# Side-chain swaps in a nanobody against a DUF2726 domain-containing protein

The target was a DUF2726 domain-containing protein, modelled with this sequence: MLSSYGEIKIHEVLENAGLPFSEEYEFPDLCGHCNVPLRFDFCVFDDVGDIDFLIEMNGEQHYRPIKKFGGQKAFNRQRENDVKKRRYCLEHGIKLVTIPYYDEGKISYDYIMRAAGYK

The starting nanobody, numbered sequentially along its chain, was: QVQLVESGGGLVQPGGSLRLSCAASGFTSEYDFMNWVRQPPGKGLEWVSDILISNGSTTYVDSVEGRFTIIRDNDKKMVYLQMTSLKTEDTAVYYCAKDLAQIIGRALDHEGQGTQVTVSS

The predicted pose of the binder on its target:
Amino acid sequence: MLSSYGEIKIHEVLENAGLPFSEEYEFPDLCGHCNVPLRFDFCVFDDVGDIDFLIEMNGEQHYRPIKKFGGQKAFNRQRENDVKKRRYCLEHGIKLVTIPYYDEGKISYDYIMRAAGYK
Amino acid sequence: QVQLVESGGGLVQPGGSLRLSCAASGFTSEYDFMNWVRQPPGKGLEWVSDILISNGSTTYVDSVEGRFTIIRDNDKKMVYLQMTSLKTEDTAVYYCAKDLAQIIGRALDHEGQGTQVTVSS
């Protein structure tokens, strides 16, 4: 279910590192408008199968209104969903890595692991 | 990588006001979100507010909306949380973070991080 260059690059990094992961990860109790499940682009698991960290690849629409994506109204909805995701992760002690579109060219194993709090 | 240092906490009576400061080294990107989170005594972390640095777009948890204002000063590399009409429920250690993974690690380590706000008569 990969739809962007950044998502493809993240997938490659995780596969090459041999890290276990799932794509389009959802939680049963995390929903947005109209009770639609919210999804994270990637979930990386640790050695025992627990969640290590989640990854979001954020397109430009997360940072400014984009007319073809619905303008200000769509931006406001995206902000609300983004906050719900951040709150959920915070409240459950889950690390959330957010990669902005302008960092797409910087995606590497080191970039991802540093963002996840490793050295 | 940005380093963030919180300050401005203290003891205040209900209904009082306080302004927290978040000093950022290396804070340069206009696309960053800056978050305030808090940890009440004996409880888990609660998200409070954020601001998108580029356009000043803010969001707040319902319980503080209308009472707290997140403010940016890009020239000074500062973000503030202006708190008014404080309630005892606002008692917590307050953290600022660009990346919530960093906050989770800091809270788990229990090292001298964040700034304490105590609202008590």
């Amino acid at each position: 279910m990969l739809s962007s260059y950044g998502e493809i690059k993240i997938h490659e990094v995780l596969e090459n590192a041999g890290l276990p992961f799932s794509e389009e990860y959802e939680f049963p109790d995390l929903c947005g408008h109209c009770n639609v499940p919210l999804r994270f682009d990637f979930c990386v698991f640790d050695d025992v199968g627990d969640i290590d960290f989640l990854i979001e690849m954020n397109g430009e629409q997360h940072y400014r209104p984009i007319k073809k994506f619905g303008g200000q109204k769509a931006f406001n909805r995206q902000r609300e969903n983004d906050v719900k995701k951040r709150r959920y992760c915070l409240e459950h002690g889950i690390k959330l890595v957010t990669i902005p579109y302008y960092d797409e060219g910087k995606i590497s194993y080191d970039y991802i692991m540093r963002a996840a709090g490793y050295k | 990588q940005v380093q963030l240092v919180e300050s401005g906490g203290g003891l205040v009576q209900p209904g009082g006001s306080l302004r927290l400061s978040c000093a950022a080294s290396g804070f340069t990107s206009e696309y960053d979100f800056m978050n305030w989170v808090r940890q009440p005594p004996g409880k888990g972390l609660e998200w409070v507010s954020d601001i998108l640095i580029s356009n000043g777009s803010t969001t707040y948890v319902d319980s503080v909306e209308g009472r707290f204002t997140i403010i940016r000063d890009n020239d000074k590399k500062m973000v503030y949380l202006q708190m008014t009409s404080l309630k005892t429920e606002d008692t917590a250690v307050y953290y600022c973070a660009k990346d919530l993974a960093q906050i989770i690690g800091r809270a788990l380590d229990h090292e001298g991080q964040g700034t304490q706000v105590t609202v008590s008569s």

All structures and binding effects described here were predicted by computation, not measured.

## Y31→D

Binder Y31 rested against target Y63 and Y102. Against the target, the Y31→D form was predicted to perform better than the starting design, and it became the incumbent, the best design so far and the parent of the next mutant. D31 only grazed target Y102, so its contacts did not explain the gain.

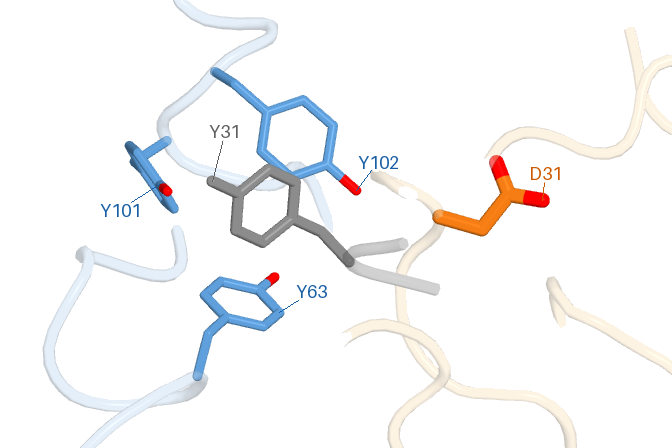
Y31→D, with the old side chain in gray, the new one in orange, and target Y63, Y101 and Y102 in blue. These views use one predicted model apiece and draw its polar contacts as dashes; a bond that most other predictions lack is treated as absent in the text.

## S29→F

Binder S29 had no lasting contact with the target. Swapping in phenylalanine left predicted binding about the same, and the incumbent stayed. F29 also found no partner. Elsewhere, gains such as binder T28 and D32 meeting target Y102 may have offset lost packing on target R79 and L90.

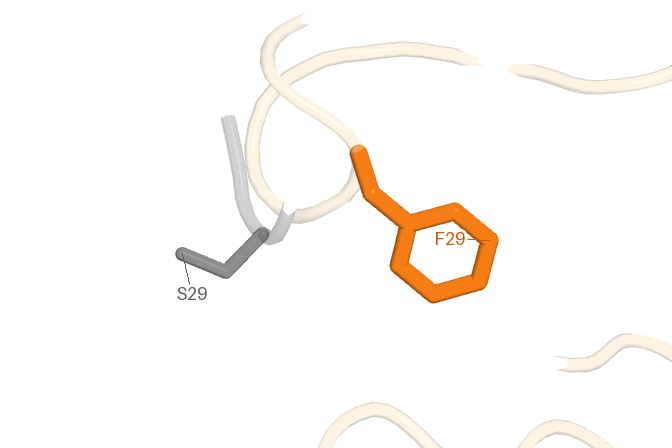
S29→F, with no target residue near enough to be drawn.

## Q102→E

Binder Q102 hydrogen-bonded to the backbone of target R114. Q102→E made the nanobody a looser binder than the incumbent in the prediction, and was dropped. E102 did not engage the target, and binder I104 lost target I94. A plausible reason was that the glutamate side chain, unlike an amide, cannot donate a hydrogen bond to a backbone carbonyl.

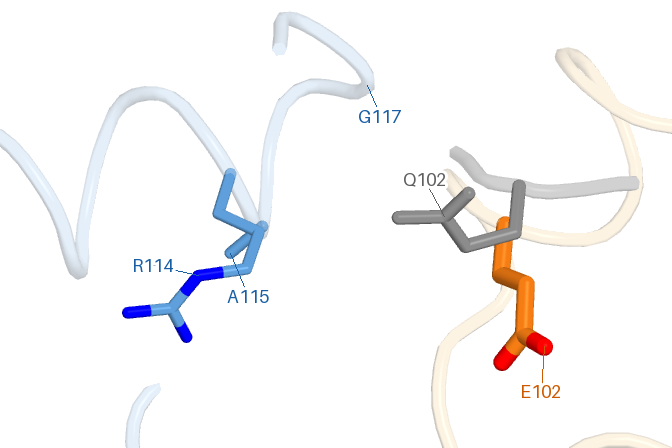
Q102→E beside target R114, A115 and G117.

## S54→G, S57→T and A101→G

Binder S54 lay clear of the target, S57 hydrogen-bonded to target R79, and A101 sat against target K95 and L96. This mutant was computed to perform worse than the incumbent and was set aside. G101 formed a main-chain hydrogen bond with target L96, but T57 let go of target R79, and binder N35 lost its bond to target R86. Those lost bonds may have mattered, although no swap was isolated.

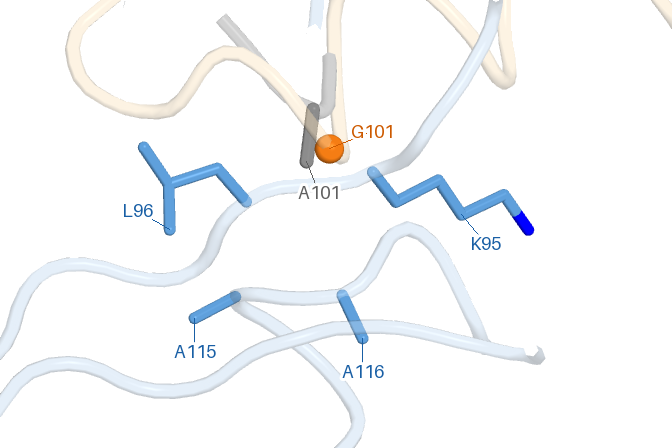
A101→G among target K95, L96, A115 and A116.

## I104→H

Binder I104 lay across target L90, G93 and I94, where a helix gave way to a loop. Swapping in histidine left a weaker predicted binder, so isoleucine stayed. H104 retained only target G93, suggesting that a flat, polar ring suited this nonpolar patch less well than an aliphatic chain.

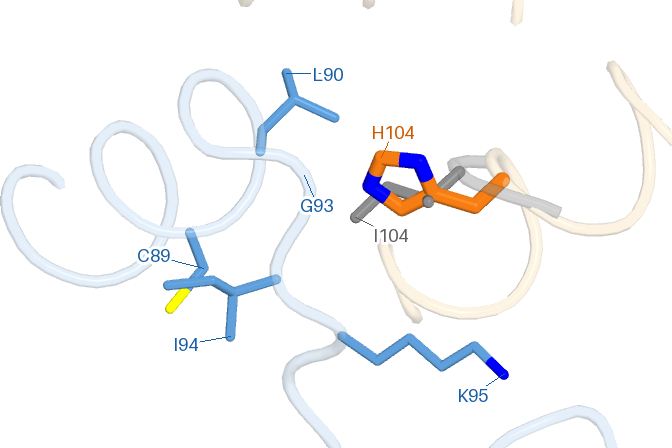
I104→H near target L90, G93, I94 and K95.

## E30→S, D32→E and N35→S

Binder E30 had no regular partner, D32 brushed target Y63 and Y102, and N35 hydrogen-bonded to target R86. Together the swaps gave a far looser predicted binder than the incumbent and were discarded. The mutant could not be placed reliably on the target. Serine may have been too short to reach R86, but the other swaps could also have contributed.

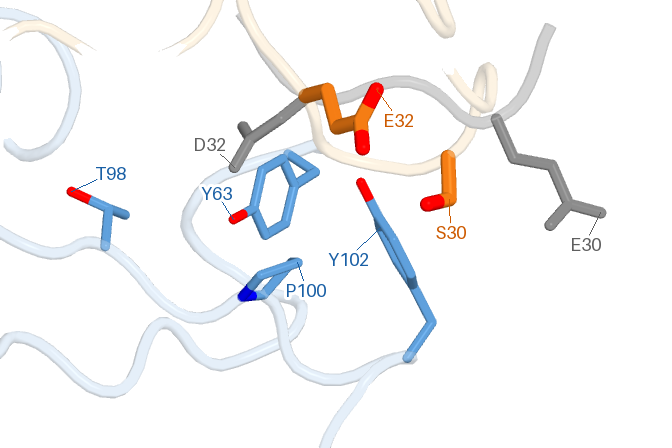
D32→E and E30→S, laid onto the incumbent's pose, with target Y63, T98, P100 and Y102.

## D50→G

Binder D50 formed salt bridges with R79 and R86 on a helical stretch of the target. The D50→G form was predicted to perform far worse than the incumbent and was rejected. No dependable binding mode emerged, probably because both arginines had lost the negative charge that paired with them.

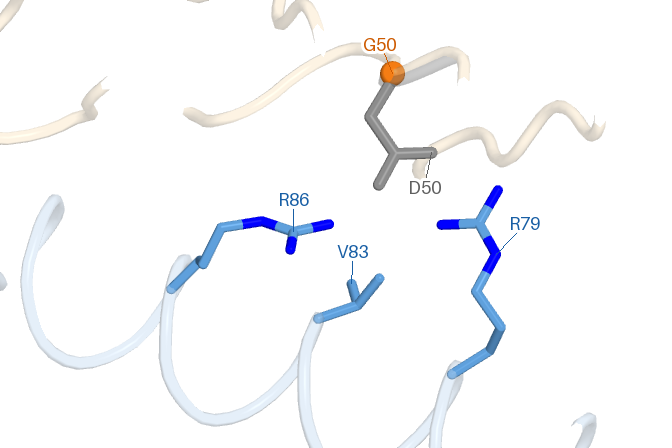
D50→G, superimposed on the incumbent's pose, with target R79, V83 and R86.

## D99→W

Binder D99 made only glancing contact with target L96 and A115. Swapping in tryptophan weakened predicted binding, and the incumbent stood. Yet W99 hydrogen-bonded to the backbone of target T98 and pressed against target Y111 and A115, while binder A101 gained target A116. These added contacts did not account for the decline.

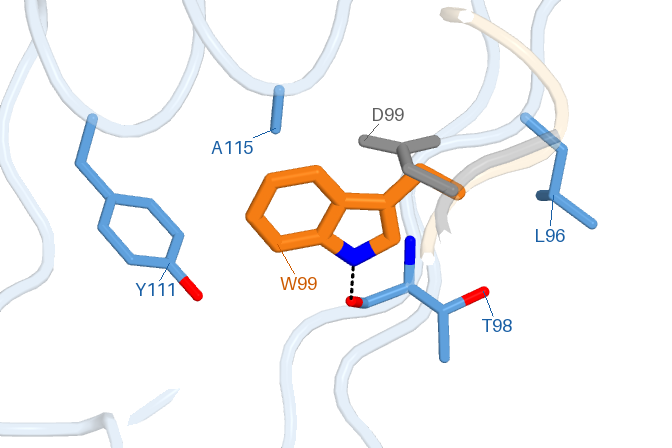
D99→W among target L96, T98, Y111 and A115.

## D50→Y, T59→L and Q102→E

Binder D50 paired with target R79 and R86, T59 touched target V83, and Q102 bonded to the backbone of target R114. The swaps made modelled binding far looser than the incumbent's, and none was kept. The mutant's position on the target was uncertain. Losing the salt bridges was the likeliest cause, though Q102→E had also been unfavorable alone.

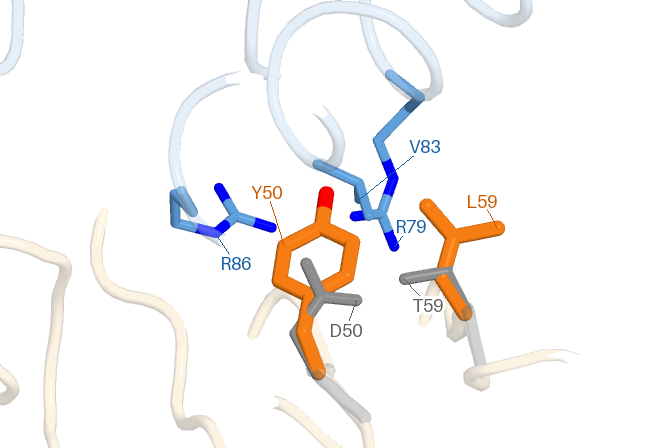
D50→Y and T59→L, laid onto the incumbent's pose, with target R79, V83 and R86.

## I53→L, N55→D and Q102→I

Binder I53 had no consistent contact, N55 skimmed target Y63, and Q102 bonded to the backbone of target R114. This form was predicted to perform worse than the incumbent and was dropped. L53 remained uninvolved, while D55 and I102 only brushed target F75 and A115, respectively, and binder I104 lost target I94. Either the missing hydrogen bond or the new charge at 55 could have been responsible.

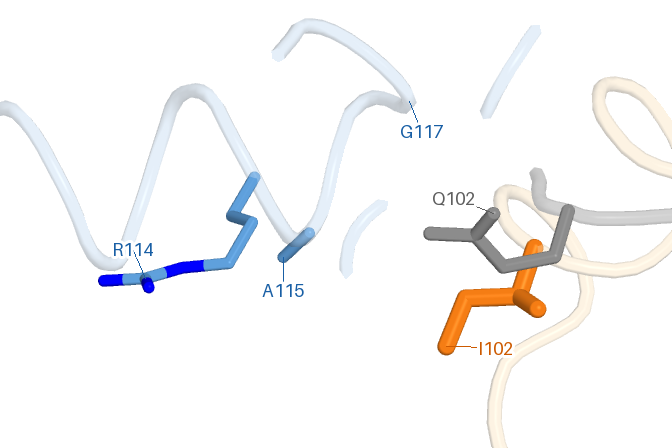
Q102→I beside target R114, A115 and G117.

## D32→L, F33→S and I104→T

Binder D32 lightly touched target Y63 and Y102, F33 leaned on target Y63 and R79, and I104 covered target L90, G93 and I94. Swapping in all three left a far weaker predicted binder, which was discarded. Its contacts could not be assigned with confidence. Small polar side chains at 33 and 104 may have removed nonpolar packing from separate parts of the interface.

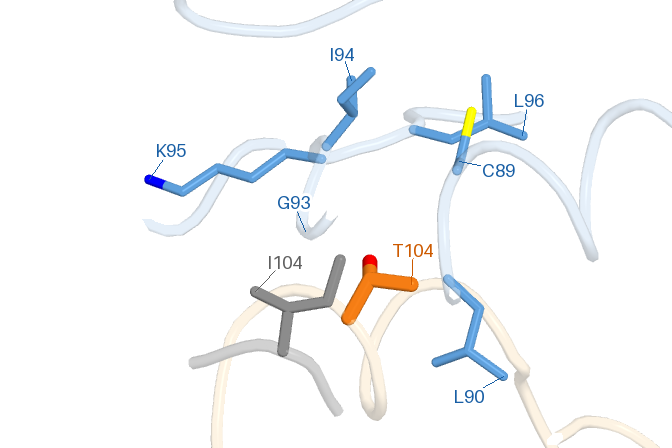
I104→T near target L90, G93, I94 and K95.

## F33→I, L52→I and I104→L

Binder F33 contacted target Y63 and R79, L52 met target Y63 and F75, and I104 lay on target L90, G93 and I94. These swaps made a tighter predicted binder, which became the incumbent. I33 kept only Y63, whereas I52 added target R79 and L104 added target K95. Binder N55 gained a hydrogen bond to the backbone of target Y63, and binder S57 reached target F75. Reshaping these side chains while keeping them hydrophobic probably improved the fit, but no single swap could be credited.

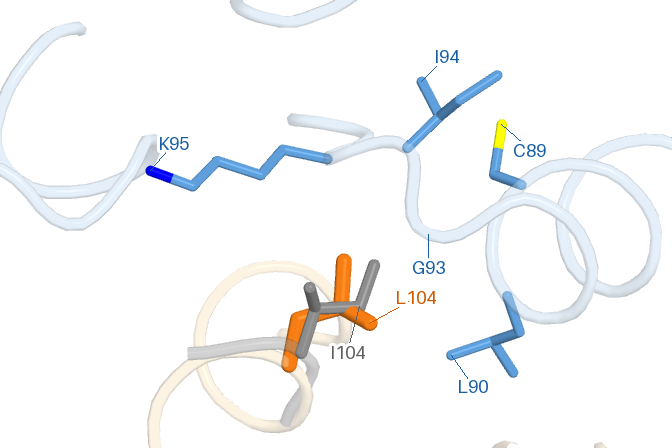
I104→L with target L90, G93, I94 and K95.

## D31→Y, N55→D and S57→T

In the new incumbent, binder D31 formed a salt bridge with target R64, hydrogen-bonded to target Y101 and touched target Y63 and Y102. Binder N55 bonded to the target Y63 backbone, and S57 engaged target F75 and R79. The mutant was computed to perform far worse and was rejected. Y31 contacted those same tyrosines but lacked the salt bridge, D55 merely grazed Y63, and T57 kept only a backbone hydrogen bond to R79. Binder I52 also lost Y63. The loss of polar bonds was a plausible cause.

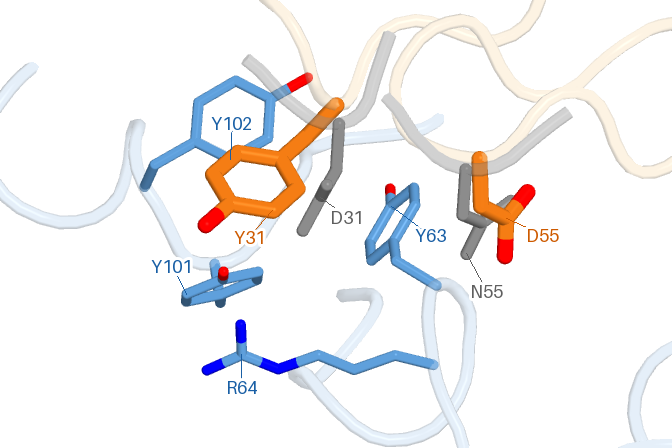
D31→Y and N55→D with target Y63, R64, Y101 and Y102.

## D31→T, I52→V and L104→Y

Binder D31 engaged target Y63, R64, Y101 and Y102; I52 touched target Y63, F75 and R79; and L104 covered target L90 and G93 through K95. Swapping in these residues left predicted binding far weaker, and the incumbent stayed. T31 retained only Y102, and V52 only R79. Y104 hydrogen-bonded to the backbones of target C89 and I94 but left G93, and binder A101 lost target K95. The new bonds apparently could not repay the lost salt bridge and packing.

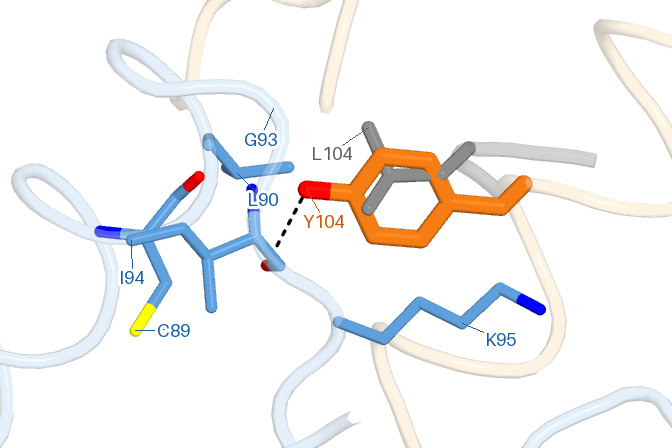
L104→Y among target C89, L90, G93, I94 and K95.

## I53→L, Q102→I and G105→Q

In this incumbent, none of binder I53, Q102 and G105 held a persistent target contact. The swaps made modelled binding tighter, and the mutant became the incumbent. Q105 hydrogen-bonded to target K95 and lay against both it and target G117. I102 settled on target A115, binder A101 gained target A116, and L53 remained without a partner. I53→L and Q102→I had earlier appeared in a poorer mutant, so Q105 was a plausible source of the gain. However, that mutant had also carried N55→D and given up a Q102 hydrogen bond.

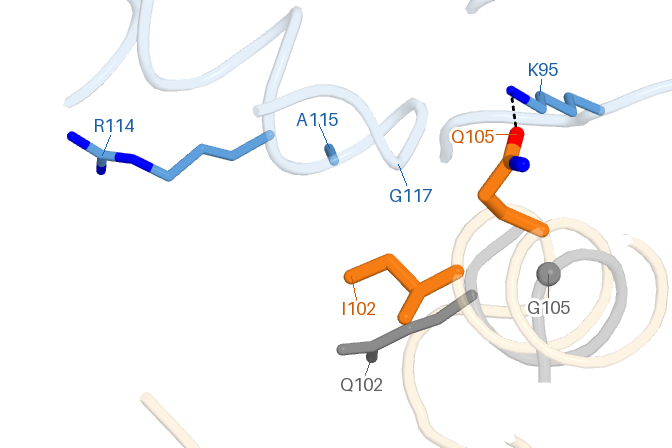
G105→Q and Q102→I with target K95, R114, A115 and G117.

## S54→R

Binder S54 lay just within reach of target R64. The S54→R form was predicted to perform far worse than the incumbent and was dropped. It took up no well-defined position on the target. A bulky positive side chain beside R64 may have caused repulsion or crowding.

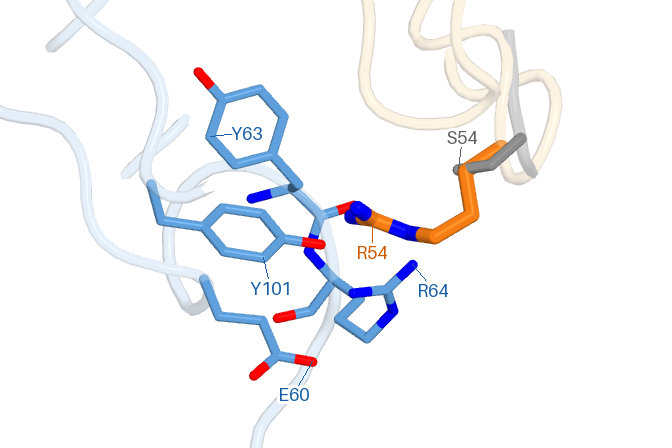
S54→R, superimposed on the incumbent's pose, with target E60, Y63, R64 and Y101.

## D50→N

Binder D50 still bridged target R79 and R86. Swapping in asparagine left a far weaker predicted binder, so aspartate stayed. The complex could not be modelled reliably. Because asparagine is similar in size but neutral, the result pointed to charge as the requirement, consistent with the glycine and tyrosine mutants.

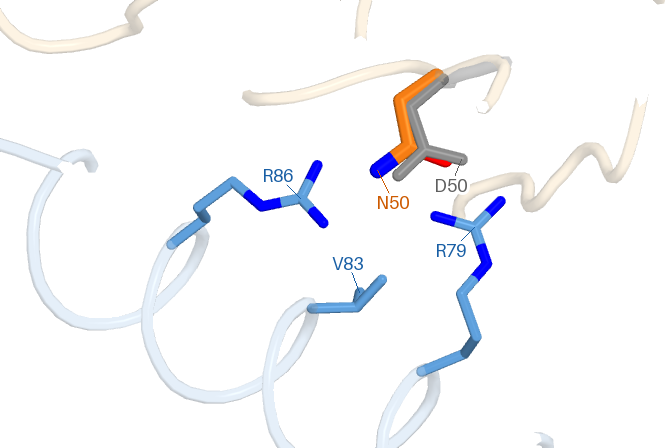
D50→N, laid onto the incumbent's pose, with target R79, V83 and R86.

## L104→I

Binder L104 now touched target G93, I94 and K95. L104→I made predicted binding neither clearly tighter nor looser, and the incumbent was retained. I104 traded target I94 for L90, binder L100 also reached target L90, and binder I102 lost target A115. The patch seemed to accept either aliphatic isomer.

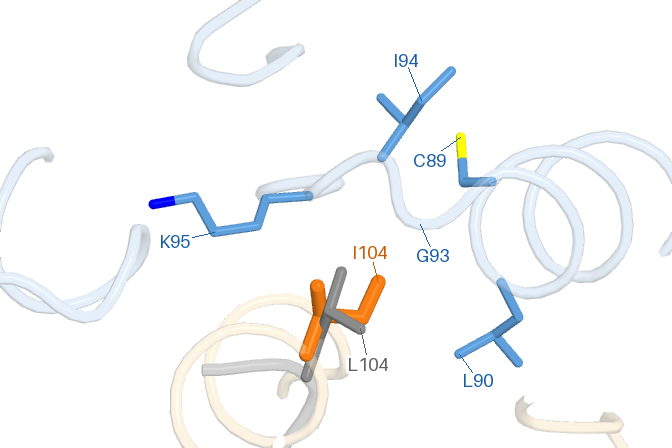
L104→I near target L90, G93, I94 and K95.

## D31→F, L100→S and A101→E

Binder D31 paired with target R64 amid target Y63, Y101 and Y102, while L100 rested on target R86 and A101 on target K95 and A116. The swaps gave a far looser predicted binder than the incumbent and were discarded. No trustworthy arrangement of the complex was found. The lost salt bridge, reduced packing at 100 or crowding at 101 could each have contributed.

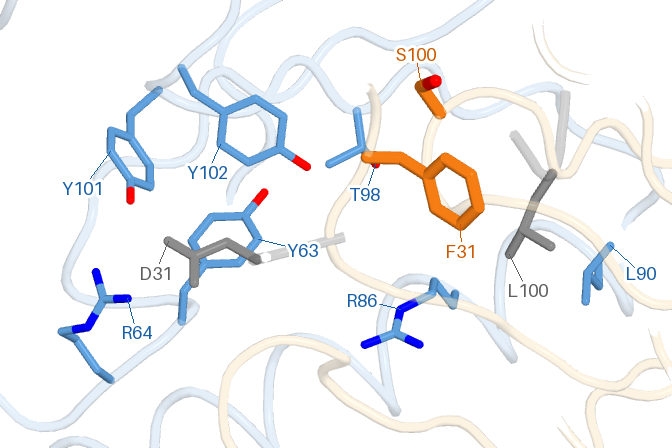
D31→F and L100→S, laid onto the incumbent's pose, near target Y63, R64, R86, L90, Y101 and Y102.

## The final design and the target's preferences

The best design carried Y31→D, F33→I, L52→I, I53→L, Q102→I, I104→L and G105→Q, and was predicted to bind far better than the start. Its sequence was: QVQLVESGGGLVQPGGSLRLSCAASGFTSEDDIMNWVRQPPGKGLEWVSDIILSNGSTTYVDSVEGRFTIIRDNDKKMVYLQMTSLKTEDTAVYYCAKDLAIILQRALDHEGQGTQVTVSS

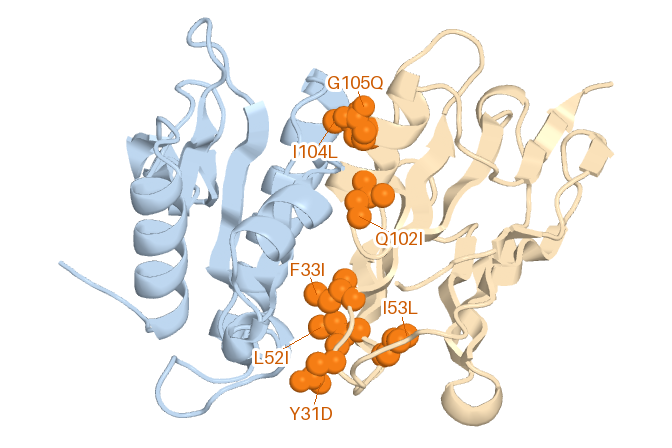
The final complex, with the target in pale blue, the binder in pale orange and side chains that differ from the start as orange spheres.

The predictions most clearly favored a negative charge at binder position 50, facing target R79 and R86. They also favored aspartate at 31, which came to pair with target R64. Binder N35, N55 and S57 supplied hydrogen bonds to target R86, Y63 and R79, respectively, although these positions were changed only in combination.

Aliphatic side chains appeared to suit binder 33 and 52 near target Y63, with leucine or isoleucine at 104 near target G93. Binder I102 and Q105, introduced alongside L53, added contacts with target A115, K95 and G117. Binder V37, L45 and W47, never varied, together covered target V83, R87 and L90.

The predictions argued against neutralizing binder D50 and against arginine at 54, tryptophan at 99, glutamate at 102 or histidine at 104. Overall, they favored acidic partners for target R64, R79 and R86, supported by polar bonds and aliphatic packing.